Side-chain changes in a minibinder against an archaeal aspartyl protease

A loop phenylalanine, together with nearby aliphatic side chains, formed a hydrophobic patch at the site studied on the target, an aspartyl protease from Candidatus Marsarchaeota group 2. No binder was made or assayed, and all structures and binding effects are computed predictions.

Target sequence: MRLHLGYWAPQQPIVLEVMLRNPKTGGFLPKQLLILDTGFRGLKAVALSLGTCRRLGLGIKDSKVVRSANGFQDTPVADDVAVEVMGRRVLSNVIVVELDPGLISLDLASSLFDSLEIDFHSGKVWAEIDGTQK

Starting binder, 80 residues: DTIDIGGYISNAAFSRFFDELLEDAREYLKSKDPEDRKQLRVYMRLLIAYAKDRKDNKKYKLSDKQVKDAFDLYKEYKSQ

This is the structural model for those sequences.
């Protein structure tokens, strides 16, 4: 099944729209815009701000070292979140990073989608889910 | 092993994040709820780790006030 779920414009990141759900409480945030960060690797995760974690009721449970363009940083790890797209749900780790919008890791994207297509003329991003094409 | 992100985390963004941690920790410190006290322990560990690292190697660009506030809060936490 092919879905239009994201946008791209010149000199801008790829942005995808998802739901986030606290799997313990069922509380959720619809229509969350996250950047597909293909450099976000090493964990099946989203990066969310502390404010977003608070709104979802996610507590902080640990920390991990994260490498970015400006070095290594001890980064909080929050409780897991469910990432949902059109009824498909994948459980994801959460790291806490003060970015707006937040990030989707490449490992998480590969769990959510069979493929992603960027139409550079229209600026639309399409996803293939369930492995059915054509 | 290593978690990578492709972006850059600015010093200003980290400074705001640290202030959010302080604010949350101050609120947790007021609570007697066991779940809030669990969060408080984690928040205090993080705050002190960041504040000590700035003092010792200046990795994080925190102000003197931010560092002092974290140690003062930890002192109050330990007194309970």
């Amino acid at each position: 099944m092919r879905l239009h779920l994201g946008y791209w414009a010149p000199q801008q990141p790829i942005v995808l729209e998802v739901m986030l759900r606290n799997p313990k409480t069922g509380g959720f945030l619809p229509k969350q815009l996250l950047i597909l960060d293909t450099g976000f690797r090493g964990l099946k995760a989203v990066a969310l701000s502390l404010g977003t974690c608070r709104r979802l009721g996610l507590g902080i449970k640990d920390s991990k070292v994260v490498r970015s363009a400006n070095g290594f940083q001890d980064t909080p790890v929050a409780d897991d979140v469910a990432v949902e797209v059109m009824g498909r749900r994948v459980l994801s780790n959460v790291i806490v990073v003060e970015l707006d919008p937040g990030l989707i890791s490449l490992d998480l994207a590969s769990s959510l989608f069979d493929s992603l297509e960027i139409d550079f003329h229209s600026g639309k991003v399409w996803a293939e889910i369930d492995g059915t094409q054509k | 092993d290593t978690i990578d992100i492709g972006g850059y985390i600015s010093n200003a963004a980290f400074s705001r994040f640290f202030d959010e941690l302080l604010e949350d920790a101050r609120e947790y410190l007021k609570s007697k709820d066991p779940e809030d006290r669990k969060q408080l322990r984690v928040y205090m560990r993080l705050l002190i780790a960041y504040a000590k690292d700035r003092k010792d190697n200046k990795k994080y660009k925190l102000s003197d006030k931010q560092v002092k506030d974290a140690f003062d809060l930890y002192k109050e936490y330990k007194s309970q």

The binder's N-terminal loop placed I3 and I5 against that phenylalanine, target F40, and formed backbone hydrogen bonds with target R41, R67 and A69. Two binder helices covered the surface around target R54, I60 and P76. Each trial mutated the baseline, meaning the best design up to that point.

Trial 1. Predicted affinity following I9L and L21P fell sharply, and no reliable complex was obtained. Binder I9, in the loop, had packed against target V97 and hydrogen-bonded to the target at N70, while L21, in helix 1, only grazed target L50. Proline may have disrupted the helix, but the two effects were not separated.

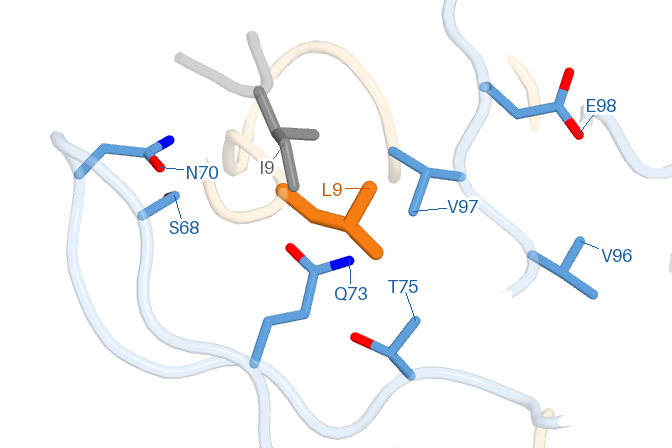
I9L overlaid on the baseline pose near target N70 and V97, with the old side chain gray, the new one orange and target residues blue. Dashes in these pictures mark polar contacts in a single prediction; the text follows the consensus of the predictions, so the two can differ.

Trial 2. With R54I engineered into the binder, the target was predicted to find it a looser partner. Neither side chain at this helix 2 position made steady target contact. Hydrogen bonds from binder G7 to target A69 and binder Y60 to target D74 disappeared, suggesting an indirect effect.

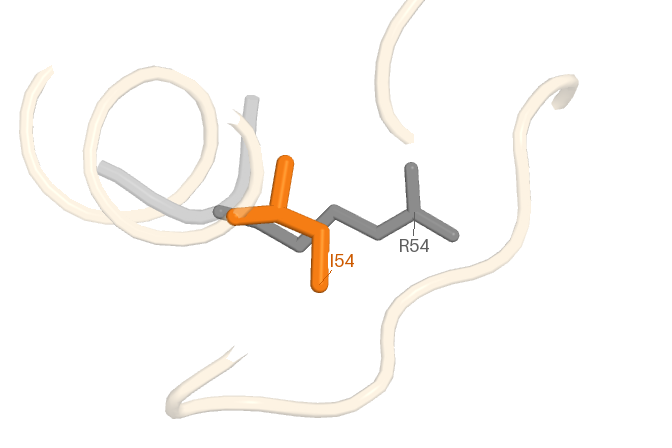
Binder mutation R54I, with no target residue near enough to draw.

Trial 3. When D24T and N57Y were introduced, the modelled complex was tighter, and this variant became the baseline. In helix 1, D24 had formed a salt bridge with target R54; threonine instead hydrogen-bonded to that arginine and packed against it. Binder E27 took over the charge pairing as E20 lost it, and new contacts linked binder D4 to target R41 and binder Y43 to target L50. Position 57, in helix 2, had no steady target contact before or after, although its contribution could not be excluded.

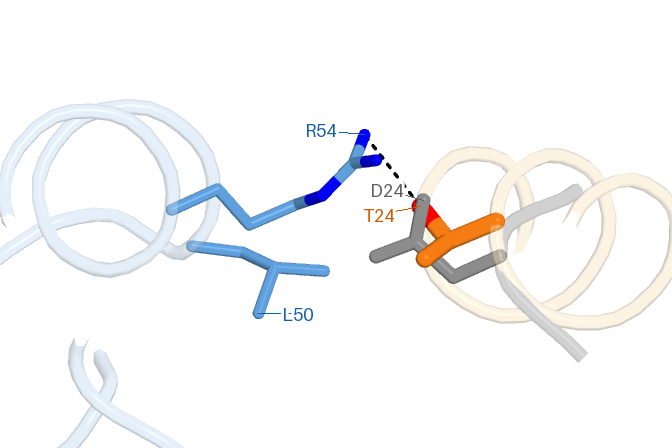
D24T beside target L50 and R54.

Trial 4. I5V and Y43R, applied together, yielded a far looser predicted binder with no dependable pose. Binder I5 had rested on target F40, V66, S68 and L103, and Y43, in helix 2, on target L50 and I60. A shorter side chain at one hydrophobic patch and a charge at another plausibly both hurt.

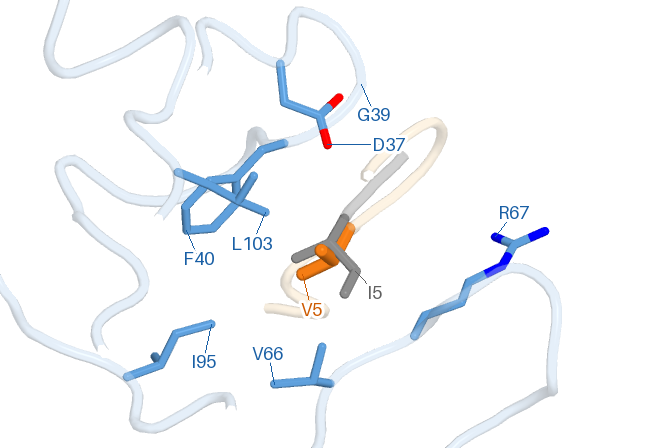
I5V among target F40, V66, I95 and L103.

Trial 5. Computed affinity following G7Y and F17Y was essentially maintained, and the baseline stood. In the loop, Y7 traded glycine's backbone hydrogen bond with target A69 for packing on target I35, D37 and L103. In helix 1, Y17 kept phenylalanine's contacts with target L50, P76 and E98. Some binder contacts with target D74 were lost, so gains and losses may have cancelled.

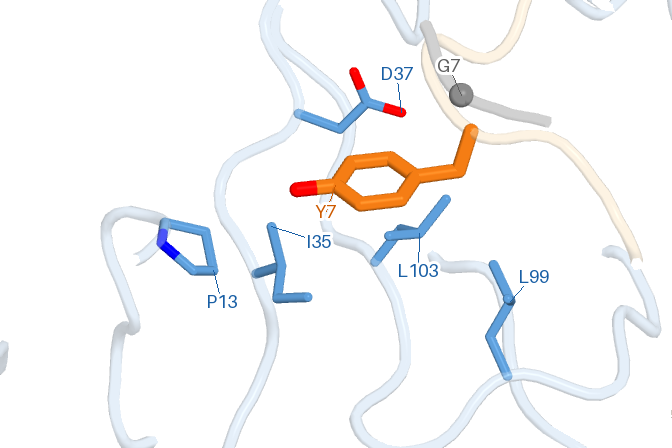
G7Y near target I35, D37 and L103.

Trial 6. Once I5Y and G6R were built in, the target was predicted to find the binder a much looser partner. Y5 kept isoleucine's contacts and also reached target V97, while R6 packed on target G39 but lacked glycine's backbone hydrogen bond to target D37. Binder I3 lost its contacts with target F40 and V65, suggesting that the added bulk displaced the loop.

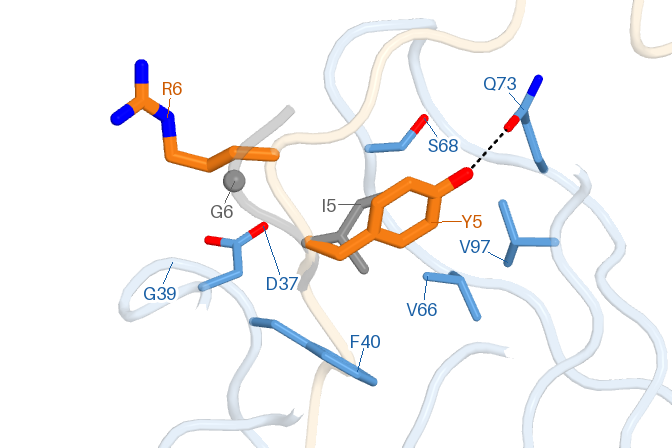
I5Y and G6R with target D37, G39, F40, V66 and V97.

Trial 7. When I5V and E20Q were introduced, the modelled complex was weaker. V5 still met target F40 and V66 but no longer reached S68 or L103, and Q20, in helix 1, only brushed the target L50 on which glutamate had packed. Binder I3 and L21 also lost packing. Since I5V retained a pose here, Y43R probably contributed to the larger loss in trial 4.

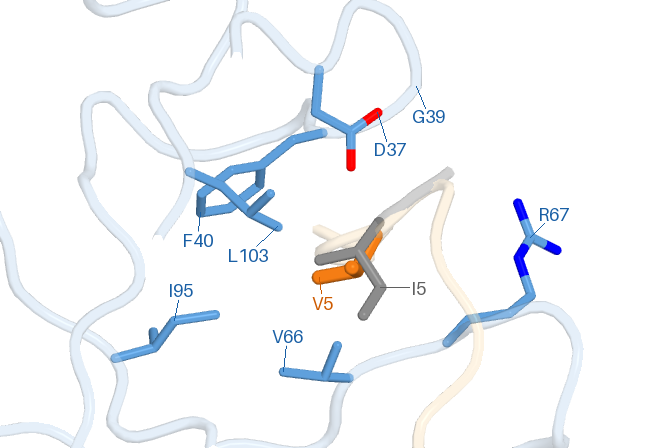
I5V with target F40, V66, R67 and L103.

Trial 8. L21R alone yielded a much looser predicted binder that could not be placed reliably. In this baseline, binder L21 packed on target L50. A long, charged side chain was probably a poor substitute at that hydrophobic contact.

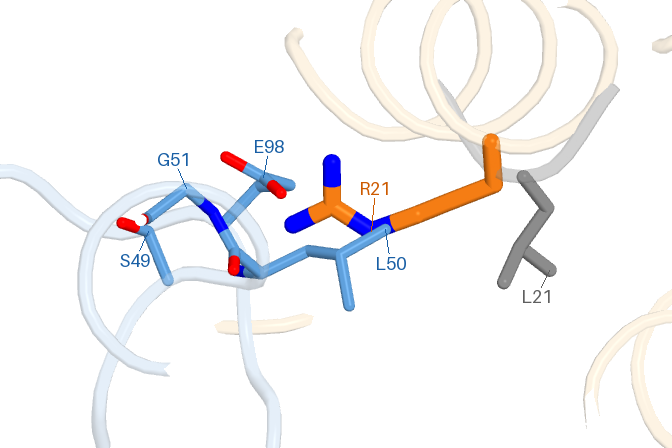
L21R overlaid on the baseline pose near target L50 and E98.

Trial 9. Predicted affinity following I9A and Y50H dropped steeply, leaving no well-defined complex. Alanine removed most of the side chain that had packed on target V97. Histidine replaced a helix 2 tyrosine that had packed on target D74 and hydrogen-bonded to its backbone, and it may have been too short to do the same. Either mutation could have been responsible.

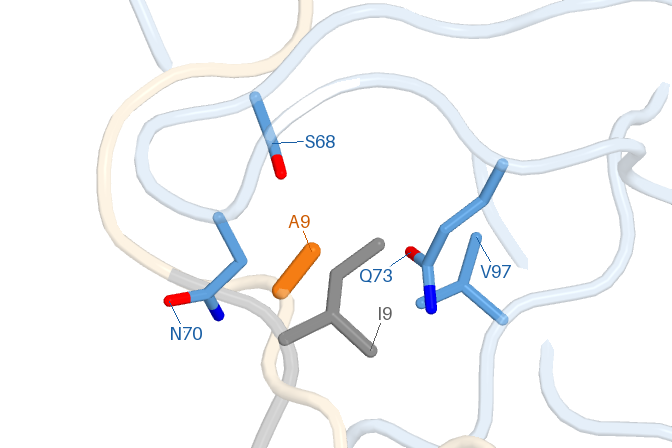
I9A near target S68, N70, Q73 and V97.

Trial 10. With K59R engineered in, the target was predicted to find the binder an about equal partner, and the mutation was not kept. This loop lysine had hydrogen-bonded to the backbone of target F72, whereas arginine formed a salt bridge with target D74. One polar contact apparently substituted for another.

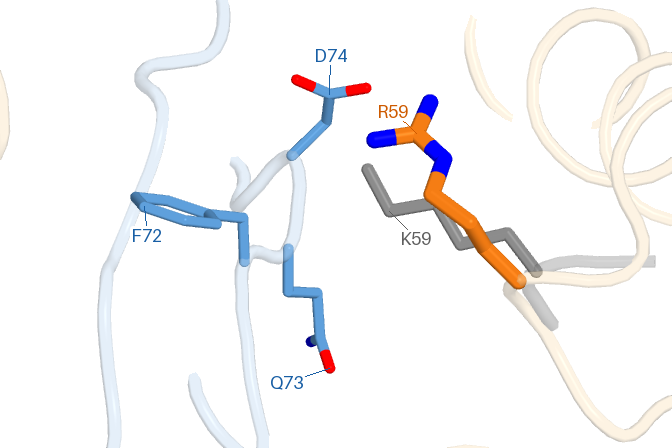
K59R beside target F72, Q73 and D74.

Trial 11. When Y50W was introduced, the computed complex was far weaker and its arrangement uncertain. Tryptophan is bulkier than tyrosine and lacks the hydroxyl that presumably bonded to the backbone of target D74. This single mutation suggested that an aromatic ring alone was insufficient at binder position 50.

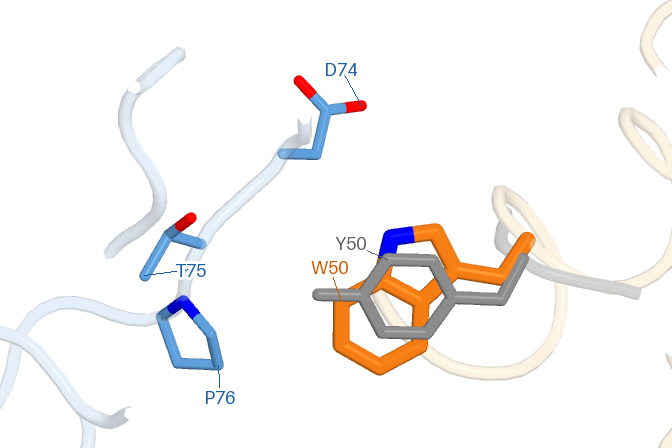
Y50W beside target D74, T75 and P76.

Trial 12. I3A and I5N, applied together, yielded a far looser predicted binder without a credible pose. Binder I3 had packed on target F40, L43 and K64, and I5 on the adjoining surface. Truncating one and making the other polar probably stripped the loop of its hydrophobic anchor.

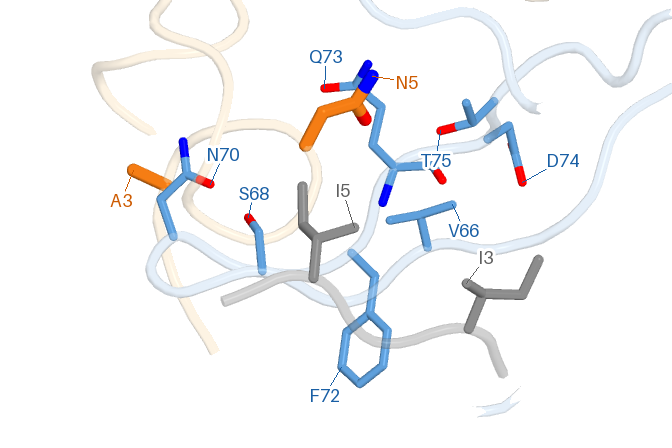
I3A and I5N overlaid on the baseline pose, with target V66, S68, N70 and Q73.

Trial 13. Predicted affinity following F17L increased, and this variant became the baseline. Leucine kept the helix 1 contacts with target P76 and E98 but gave up target L50. Binder R16 gained packing on target E98, and binder I9 gained packing on target Q73 and a backbone hydrogen bond to target S68. The smaller side chain may have let neighboring residues settle closer.

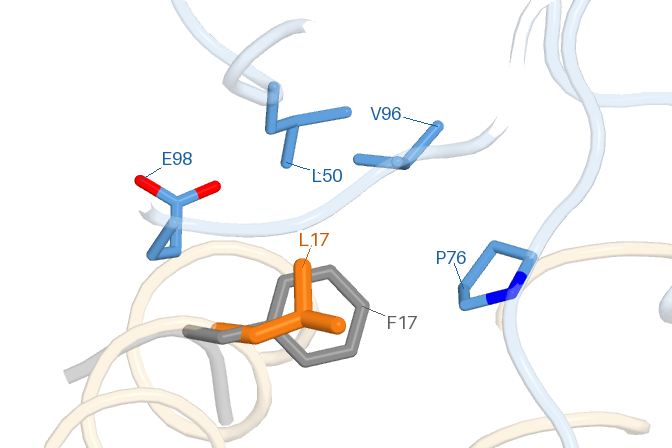
F17L among target L50, P76, V96 and E98.

Trial 14. Given I3V, the target was predicted to find the binder much the same partner, so isoleucine stayed. Valine preserved packing on target F40, L43, K64 and V66 and the backbone bond with R67, although binder I9 lost its bond to target S68. A slightly smaller branched side chain seemed sufficient here.

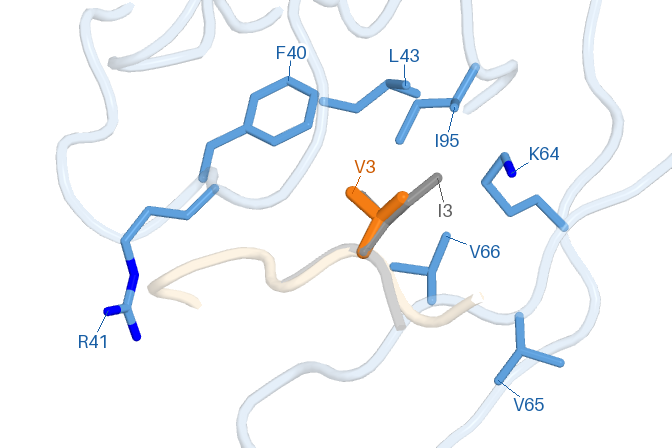
I3V against target F40, L43, K64 and V66.

Trial 15. When I5D and Y28G were introduced, the modelled complex was much weaker and the binder shifted. Isoleucine had packed on target F40, V66, I95 and L103; aspartate only skimmed the surface, and the backbone bond to target R67 was lost. Binder I3 and G6 also lost contacts. Y28, in helix 1, had merely grazed target R54, and glycine made no steady contact. A charge at the hydrophobic patch was the likelier cause, though glycine may also have destabilized the helix.

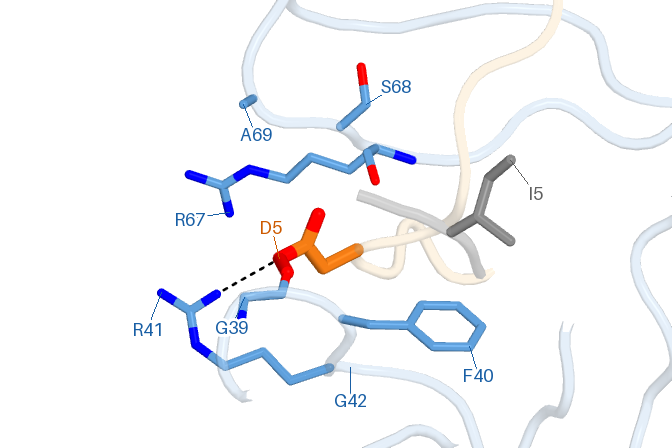
I5D near target G39, F40 and R67, with the old binder overlaid on the new pose.

Trial 16. L46F yielded a binder predicted to be roughly equivalent to the baseline and was not retained. In helix 2, leucine had packed on target P76, and phenylalanine extended this to target I60, D62 and S63. Binder I9 lost its bond to target S68. The site apparently had room for a ring but gave no net reward for it.

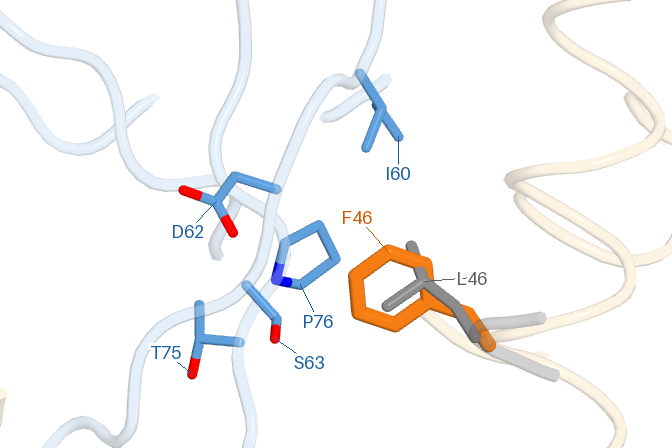
L46F with target I60, D62, S63 and P76.

Trial 17. Computed affinity following I9Q and L21Q decreased greatly, and no trustworthy pose emerged. Polar amides replaced the binder side chains that had packed on target Q73 and V97 and on target L50, respectively. Lost hydrophobic contact was a plausible cause, but neither mutation was tested alone.

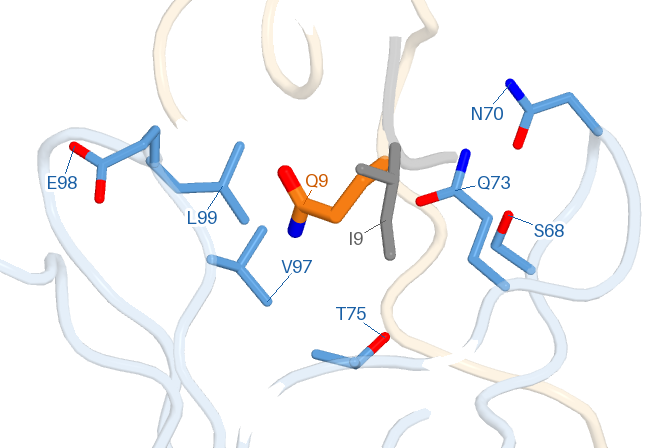
I9Q overlaid on the baseline pose near target S68, N70, Q73 and V97.

The best design overall came from trial 13 and carried F17L, D24T and N57Y. It was predicted to bind far better than the starting binder, with a confidently modelled interface.

Final sequence: DTIDIGGYISNAAFSRLFDELLETAREYLKSKDPEDRKQLRVYMRLLIAYAKDRKDYKKYKLSDKQVKDAFDLYKEYKSQ

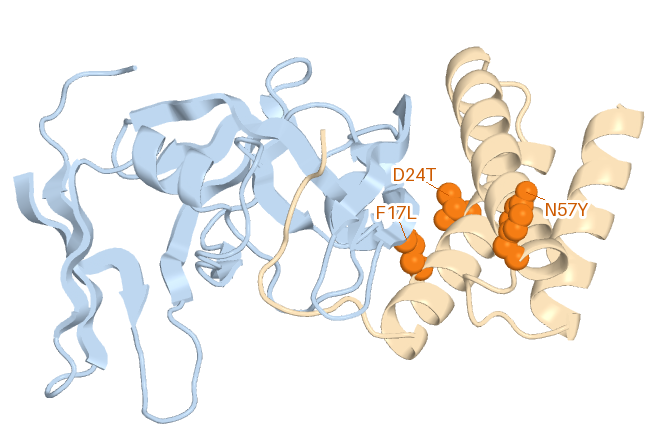
The final complex, with the target pale blue, the binder pale orange and side chains that differ from the start as orange spheres.

The predictions favored an N-terminal loop that hydrogen-bonded through its backbone to target D37, R41, R67 and A69 and covered target F40 and V66 with branched hydrophobic side chains. Isoleucine or valine served at binder position 3. Isoleucine was preferred at positions 5 and 9, although every replacement there came with a second mutation.

On the binder helices, the predictions favored leucine at position 17 against target P76 and E98, leucine at 21 against target L50, and tyrosine at 50 against target D74. The best design also had Y43 on target L50 and I60, and T24 and E27 engaging target R54. Position 46 accepted leucine or phenylalanine, and position 59 lysine or arginine. The predictions argued against polar or charged residues at the hydrophobic contacts, added bulk at positions 5 and 6 together, tryptophan at 50, and isoleucine at binder position 54, even though that position made no steady contact with the target.